Nanobody variants against a bacterial RelE/ParE family toxin

A glutamate stands out among the hydrophobic side chains on one helix of the target, a RelE/ParE family toxin from a bacterial type II toxin-antitoxin system. The binder is a nanobody modelled against this helix and its surroundings. All structures and binding effects described here are computed, and none has been measured.

Target sequence: MRKLMTKHFVKWDSKQKIPIDDLETALEEVGSGIYEANLGGHIYKKRIRFAGQGKSGSGRTIVCYKKGSRIIFIHGFSKNEKSNLSPKELFVFKELAKILLSFSESEIDIAVQNGDLKEVAT

Starting nanobody sequence: QLQLVESGGGLVQAGGSMRLSCAASRNITLYSMGWHRQAPGKQRELVAKILDEYAQYADSVKGRFTISRDNTKNTVYLQMNSLKVEDTAVYYCAAHDFADDKRYWGQGTQVTVSS

Computed backbone of the complex, before any changes:
């Protein structure tokens, strides 16, 4: 199962600097049914807690997942930055999930090459 | 209300290229933007759509057409390469606001591909 991140999530994580192992564990947990909320449309709210690098924190993430396919971080925010998704943001994330889950493997490879997607530790 | 104005259409020889533009009257960041086309006697069909930086294409145009957006100019583009006579149609810019399930359409621009 390919584990990926959107460009937006990568930019958000550049400020959070979540350890790769914590990112990978969060996706494995979502794939095993461990998450804070099922938002419908193959998107899930997942909290990541991390304490590495002399910094502790947690961040809420939005993950796109379909069993037997791929799993993708699509958005991240800390509790202090934003408390909830707007209805418009929720619709946008559901539509992004449809698009990202519809990609062929070659389309994913192109997106990774172009920097539109990034793999979580291969 | 969101207004969309297409430009860049015209006559082009088969094998040629053309770039369409769609200017929006408001910020389009949270819209799904797209291009549709309608040939004479046929139903309007989706050509391409883009949400954020992620695009989808009709099978008939994959590899030849590229949709893109410039949010600083509230503008969406359709780059059309390796044009074929069957690409002849009126091309419409579209925006979809999922929050209120509204669709907005431009007036259309004619693209004519001659052999």
């Amino acid at each position: 199962m390919r584990k990926l991140m959107t460009k937006h999530f990568v930019k958000w994580d550049s400020k959070q600097k979540i350890p790769i192992d914590d990112l990978e564990t969060a996706l494995e947990e979502v794939g095993s049914g461990i998450y804070e909320a099922n938002l419908g449309g193959h998107i899930y709210k997942k909290r990541i807690r991390f304490a590495g690098q002399g910094k502790s924190g947690s961040g809420r993430t939005i993950v796109c997942y379909k069993k037997g396919s791929r799993i993708i971080f699509i958005h991240g925010f800390s509790k202090n930055e934003k408390s909830n998704l707007s209805p418009k943001e929720l619709f946008v994330f559901k539509e992004l999930a449809k698009i990202l889950l519809s990609f062929s493997e070659s389309e994913i490879d192109i997106a990774v090459q172009n920097g539109d997607l990034k793999e979580v530790a291969t | 209300q969101l207004q969309l104005v297409e430009s860049g259409g015209g006559l082009v020889q088969a094998g040629g290229s053309m770039r369409l533009s769609c200017a929006a009257s408001r910020n389009i960041t949270l819209y799904s933007m797209g291009w549709h086309r309608q040939a004479p006697g046929k139903q309007r069909e989706l050509v391409a759509k883009i949400l954020d930086e992620y695009a989808q294409y009709a099978d008939s145009v994959k590899g030849r057409f590229t949709i893109s957006r410039d949010n600083t100019k509230n503008t969406v583009y359709l780059q059309m390469n390796s044009l074929k006579v069957e690409d002849t149609a009126v091309y419409y810019c579209a925006a979809h606001d999922f929050a209120d399930d509204k669709r907005y359409w431009g007036q259309g621009t004619q693209v004519t591909v001659s052999s």

Numbering runs sequentially along each chain and follows no antibody scheme. Each candidate alters the working design, meaning the best nanobody so far.

1. Q: What does L51Q/F98Y do to the starting design?

A: The pair is predicted to weaken binding and is dropped. Beforehand, Leu51 in CDR2 lies against the toxin's Glu95, Leu96 and Ile99, while Phe98 in CDR3 meets toxin Phe91 and Glu95. The candidate cannot be placed reliably. Added polarity may suit this surface poorly, but neither change is tested alone.

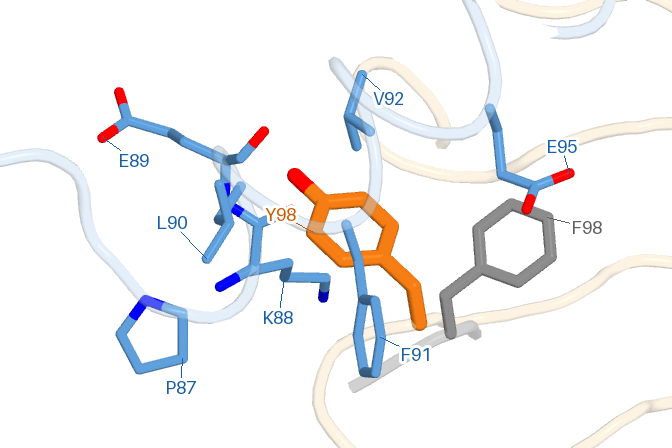
F98Y overlaid on the earlier pose near target Lys88, Phe91, Val92 and Glu95, with the old side chain gray, the new one orange and target residues blue. These views use one predicted model apiece and draw its polar contacts as dashes; some don't hold up in repeat predictions, and the text doesn't count them.

2. Q: How does Y54V in CDR2 fare?

A: Predicted affinity increases greatly, and this becomes the working design. The binder's Tyr54 touched toxin Thr6, Leu96, Leu100, Phe103, Asp116 and Leu117, and hydrogen-bonded to the backbone of Lys7 and Asp116. Valine keeps only the hydrophobic patch of Leu96, Leu100 and Phe103. Elsewhere, binder Leu30 gains toxin Glu89, and binder Asp52 gains toxin His8 and Leu96, while binder Gln56 and Phe98 lose toxin Ser102 and Phe91, respectively. The loop may settle differently, but the contacts do not explain so large a gain.

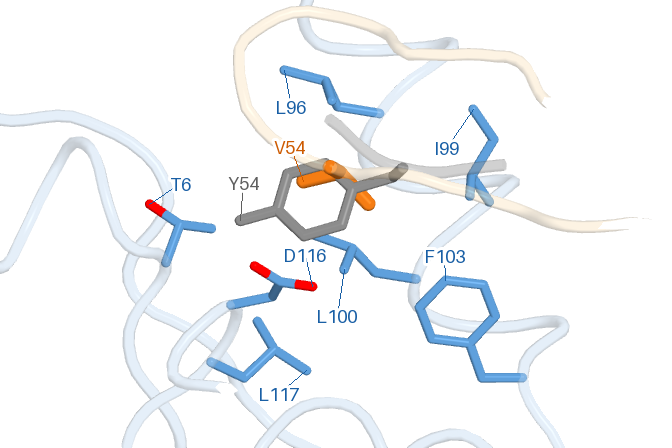
Y54V among target Thr6, Leu96, Leu100, Phe103, Asp116 and Leu117.

3. Q: What follows from D101Q in CDR3?

A: Predicted affinity is essentially unchanged, so the working design stays. Neither side chain makes lasting contact with the toxin, which may be why removing the charge matters little here.

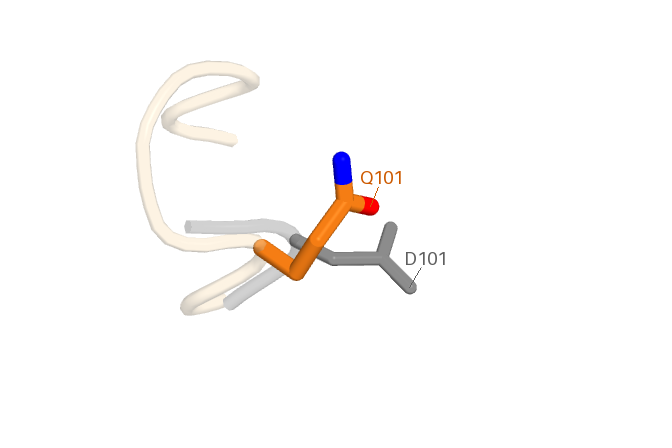
D101Q, with no target residue near enough to draw.

4. Q: What happens with L51R in CDR2?

A: The candidate is far less likely to bind, by the model, and is discarded. The leucine rested on toxin Val92, Glu95, Leu96 and Ile99, and with arginine no dependable arrangement emerges. Despite the nearby glutamate, a long, charged side chain probably fits badly among these nonpolar neighbours.

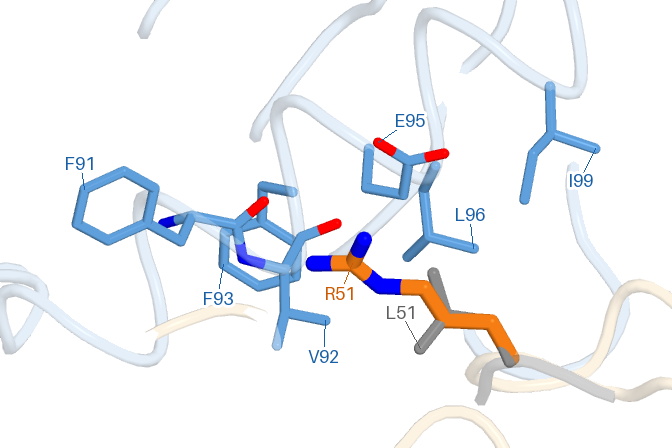
L51R overlaid on the earlier pose near target Val92, Glu95, Leu96 and Ile99.

5. Q: How does Y31F in CDR1 compare?

A: It underperforms in silico, and the tyrosine stays. Both rings only graze toxin Lys88, so the contacts leave the cost of removing the hydroxyl unexplained.

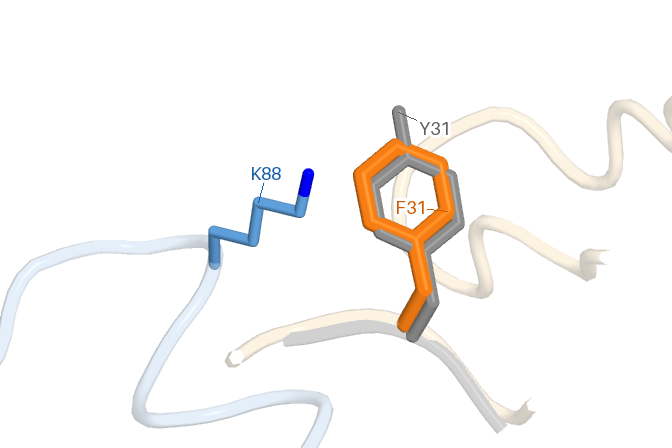
Y31F beside target Lys88.

6. Q: What is the effect of F98K in CDR3?

A: It performs about equally in silico and is not adopted. Like phenylalanine, lysine lies along toxin Glu95, and it also forms a salt bridge there. The charge pairing may simply compensate for the missing ring.

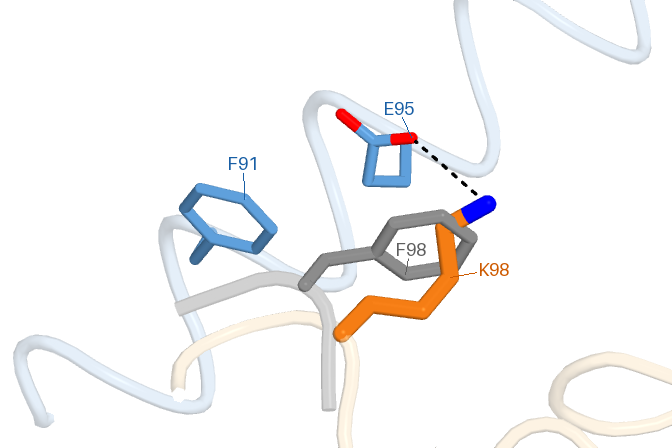
F98K beside target Phe91 and Glu95.

7. Q: What comes of D52F/V54Y, both in CDR2?

A: The pair is predicted to strengthen binding and is carried forward. Binder Asp52 hydrogen-bonded to toxin His8 and touched Leu96, whereas phenylalanine covers toxin Val92, Phe93 and Leu96, a plausible hydrophobic match. The restored tyrosine regains its broad pocket and its bonds to the backbone of toxin Lys7 and Asp116, although binder Ala99 leaves toxin Phe91. Since valine outperformed tyrosine alongside Asp52, the new phenylalanine probably matters, alone or in concert with the tyrosine.

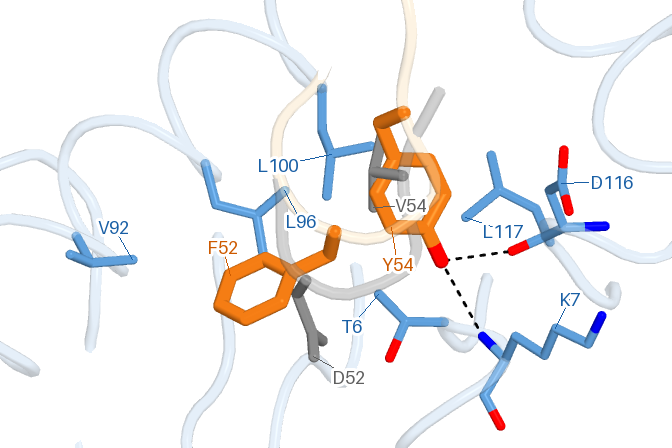
D52F/V54Y among target Thr6, Lys7, Val92, Leu96, Leu100, Asp116 and Leu117.

8. Q: How does the model respond to F52M/Q56L in CDR2?

A: Predicted affinity decreases sharply, and neither change is kept. Methionine abandons toxin Val92, Phe93 and Leu96 for His8, while binder position 56 shifts from toxin Ile99 to Phe103. Binder Lys49 picks up toxin Ile99, but binder Glu53 and Tyr54 lose toxin Lys7 and Phe103, respectively. The whole loop appears to sit less favorably.

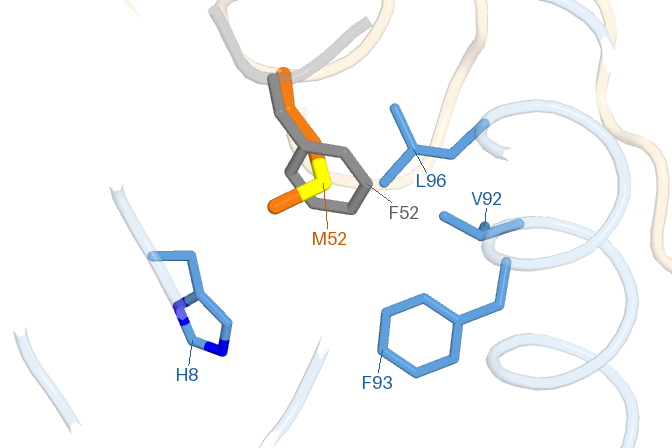
F52M near target His8, Val92, Phe93 and Leu96.

9. Q: What does Y31W/K49R do?

A: By the model, this candidate is less likely to bind, so it is set aside. Tryptophan in CDR1 loses the tyrosine's faint touch on toxin Lys88. Arginine in CDR2 forms a salt bridge with toxin Glu95, which lysine only brushed. However, binder Leu30, Phe52 and Gln56 part from toxin Val92, Phe93 and Ile99, respectively, and that lost packing may outweigh the bridge.

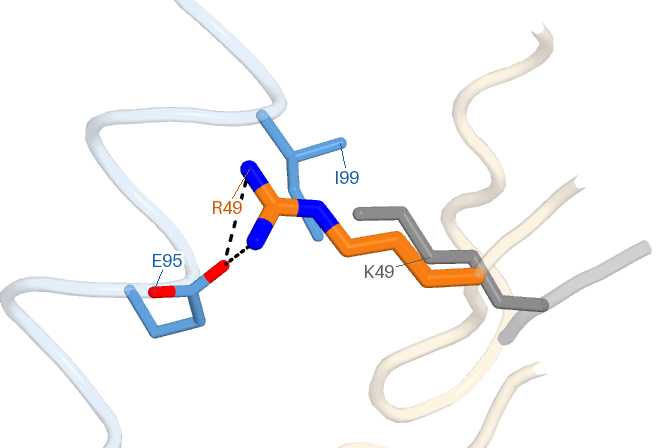
K49R near target Glu95 and Ile99.

10. Q: Where does L51F/D97N stand?

A: It underperforms badly in silico and is rejected. Phenylalanine meets the same toxin residues as leucine, but the neutral asparagine in CDR3 gives up the aspartate's salt bridge to toxin Lys88. Binder Tyr54 also loses toxin Thr6 and its bond to Lys7, and binder Gln56 leaves toxin Ile99. Extra bulk, lost charge or both could be responsible.

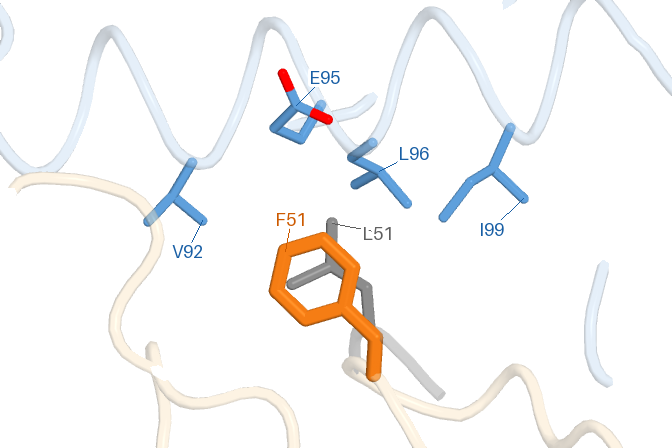
L51F against target Val92, Glu95, Leu96 and Ile99.

11. Q: What results from Q56M/F98Y?

A: The combination is predicted to weaken binding greatly, leaving the working design in place. Methionine retains the contact with toxin Ile99, and tyrosine adds toxin Phe91 and a hydrogen bond to Glu95. Meanwhile, binder Leu51 loses toxin Ile99 and binder Phe52 loses toxin Phe93. The local gains may come at the expense of neighbouring packing.

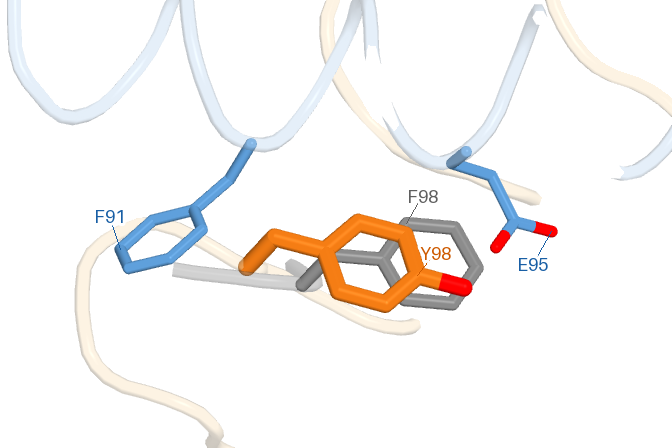
F98Y beside target Phe91 and Glu95.

12. Q: And Q56Y/F98L, at the same positions?

A: Predicted affinity decreases, and the pair is dropped. Tyrosine only skims toxin Ile99 and Ser102, where glutamine rested on Ile99, and leucine contacts toxin Phe91 in place of Glu95. Binder Lys49 gains toxin Ile99, but binder Leu30, Leu51 and Phe52 lose toxin Lys88, Ile99 and Phe93, respectively, suggesting a looser fit along the helix.

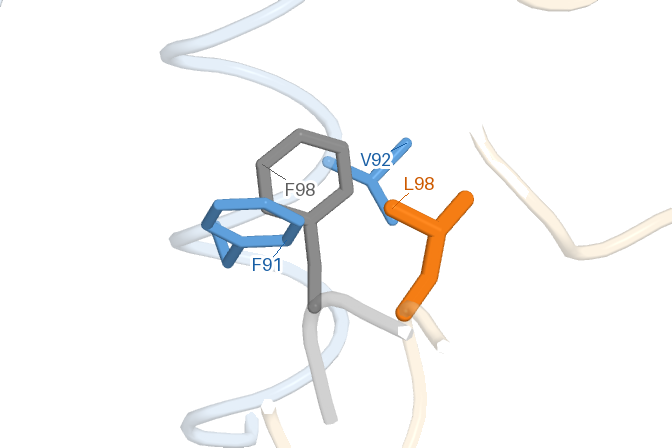
F98L near target Phe91 and Val92, with the old binder overlaid on the new pose.

13. Q: How does L51Q/D97Q fare?

A: The model finds it far less likely to bind, and it goes no further. The changes replace both the leucine lying on the toxin helix and the aspartate paired with toxin Lys88. No trustworthy complex is obtained, so the loss of hydrophobic packing and charge pairing is only a likely explanation.

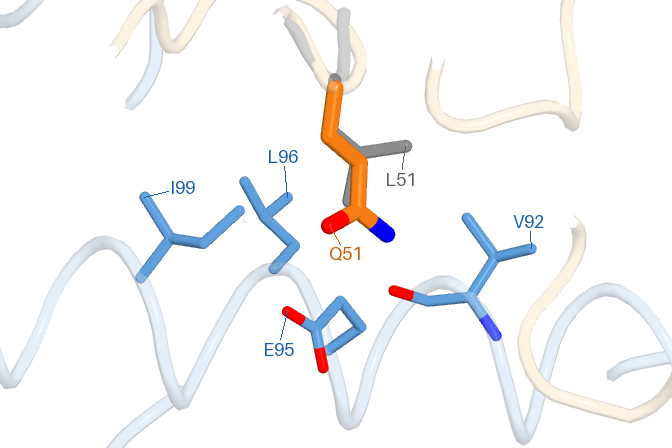
L51Q overlaid on the earlier pose near target Val92, Glu95, Leu96 and Ile99.

14. Q: What is the effect of L30I/Y54F?

A: These changes are predicted to weaken binding and are not retained. Isoleucine in CDR1 keeps toxin Lys88 but loses Val92. Phenylalanine fills the tyrosine's pocket, yet lacks the hydroxyl and makes no bonds to the backbone of toxin Lys7 and Asp116. Binder Phe52 and Glu53 also lose toxin Phe93 and Lys7, respectively. The missing bonds may contribute, but their effect is not isolated.

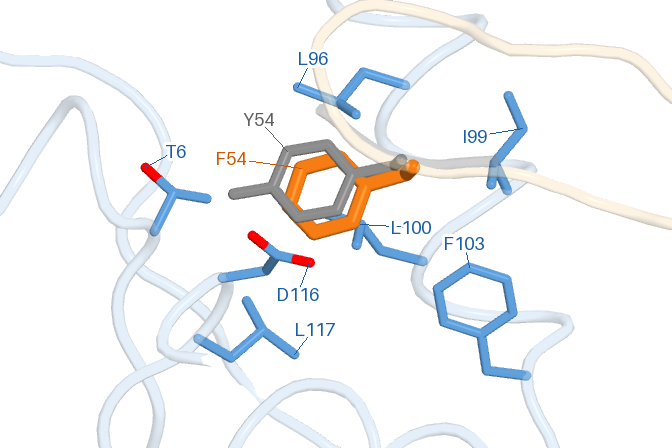
Y54F among target Thr6, Leu96, Leu100, Phe103, Asp116 and Leu117.

15. Q: What happens with L30F/K49R?

A: The candidate underperforms in silico, so the working design stands. Leucine rested on toxin Lys88 and Val92, while phenylalanine hardly reaches Lys88. Arginine again pairs with toxin Glu95, and binder Phe98 gains toxin Val92, but binder Asp97 loses its bridge to toxin Lys88 and binder Phe52 leaves toxin Phe93. Exchanging salt bridges apparently does not offset the disturbed packing.

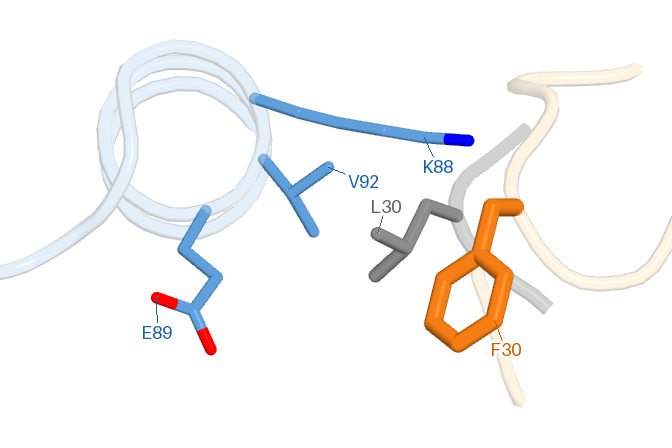
L30F near target Lys88, Glu89 and Val92.

16. Q: How does S32L/D101Q compare?

A: Predicted affinity increases greatly, and both changes enter the working design. Neither position held a steady contact before. Now Leu32 in CDR1 lies against toxin Glu95, and Gln101 in CDR3 against toxin Phe91. Binder Phe98 takes over toxin Val92 from binder Leu30 and Leu51, and the latter also leaves toxin Ile99. Added coverage of the helix may explain the gain. D101Q alone was neutral in candidate 3, which points toward the leucine, but that was a different background and the changes may cooperate.

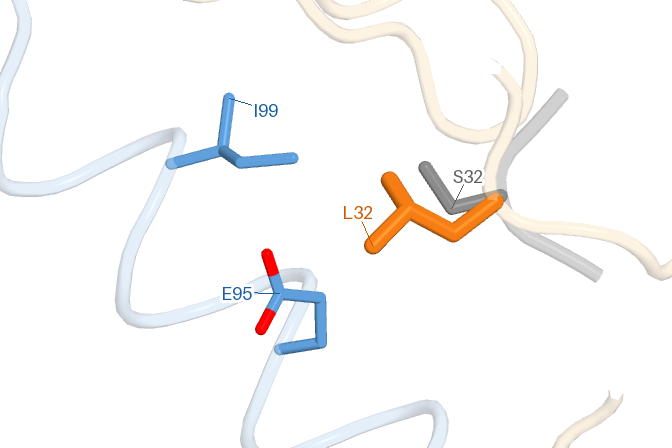
S32L near target Glu95 and Ile99.

17. Q: What comes of Y54K/A99Y?

A: A large decrease in predicted affinity rules the pair out. The binder's Tyr54 occupied the pocket around toxin Leu96, Leu100 and Phe103, while Ala99 in CDR3 just grazed toxin Lys88. The candidate's placement is too uncertain to read contacts. Burying a charge in that pocket is probably costly, and the larger CDR3 side chain could also interfere.

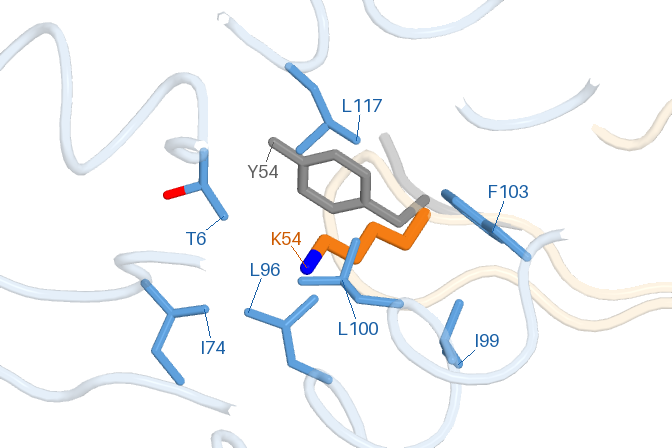
Y54K overlaid on the earlier pose near target Thr6, Leu96, Leu100, Phe103 and Leu117.

18. Q: What does K49F/Q56F do in CDR2?

A: It is predicted to weaken binding severely and is discarded. In the working design, binder Lys49 now forms a salt bridge with toxin Glu95, and binder Gln56 hydrogen-bonds to toxin Ser102. Phenylalanine can do neither, and the rings may crowd the interface, though the model offers no reliable structure to check.

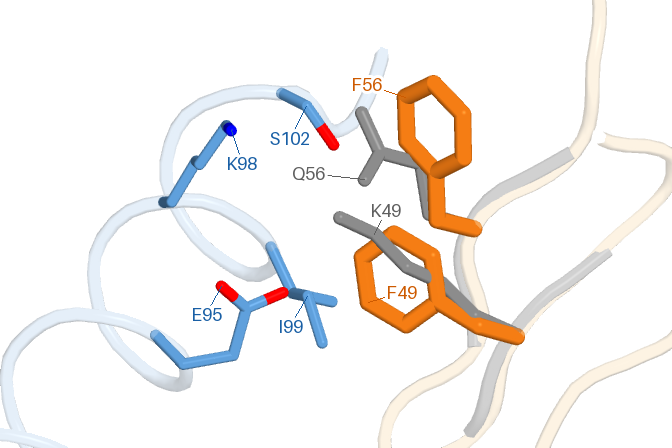
K49F/Q56F overlaid on the earlier pose near target Glu95, Lys98, Ile99 and Ser102.

19. Q: What follows from K49N in CDR2?

A: Predicted affinity holds about level, and the lysine stays. Asparagine gives up the salt bridge to toxin Glu95 and makes no lasting contact of its own, suggesting that this bridge contributes little overall.

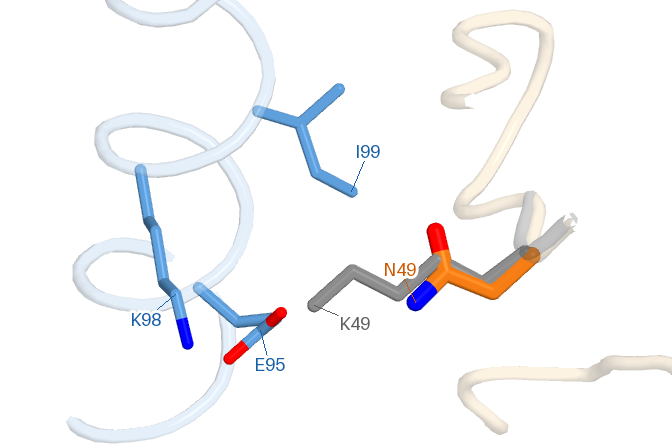
K49N near target Glu95, Lys98 and Ile99.

The best design overall is candidate 16, which far outperforms the start in silico. It carries S32L/D52F/D101Q, with position 54 back at its original tyrosine.

Final nanobody sequence: QLQLVESGGGLVQAGGSMRLSCAASRNITLYLMGWHRQAPGKQRELVAKILFEYAQYADSVKGRFTISRDNTKNTVYLQMNSLKVEDTAVYYCAAHDFADQKRYWGQGTQVTVSS

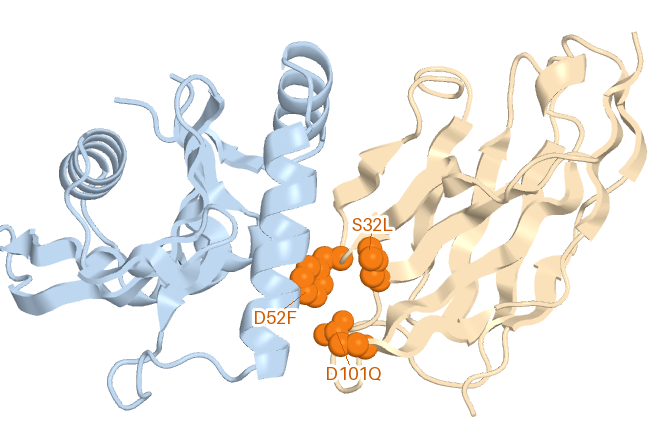
The whole final complex, with the target pale blue, the binder pale orange and the side chains of S32L/D52F/D101Q as orange spheres.

The predictions favor a binder whose CDR2 covers the hydrophobic face of the toxin helix. That means leucine at binder position 51, against toxin Glu95 and Leu96, and phenylalanine at 52, against toxin Val92 and Leu96. Binder position 54 suits a side chain that can pack on toxin Leu96, Leu100 and Phe103. Tyrosine adds backbone hydrogen bonds there, although valine does far better alongside binder Asp52 and is untested alongside Phe52. Binder Leu32 and Gln101 are favored together, adding contact with toxin Glu95 and Phe91.

Around this core, the model supports keeping binder Tyr31 and, on the evidence of paired changes only, Leu30, Gln56 and Asp97. Binder Phe98 spans toxin Phe91, Val92 and Glu95, though lysine is tolerated there in an earlier design. Salt bridges to toxin Glu95 bring no evident predicted benefit. The changes to avoid are polar or charged residues at binder position 51 and, less certainly because each comes with a partner change, methionine at 52, lysine at 54 and aromatic rings at 49, 51 or 56.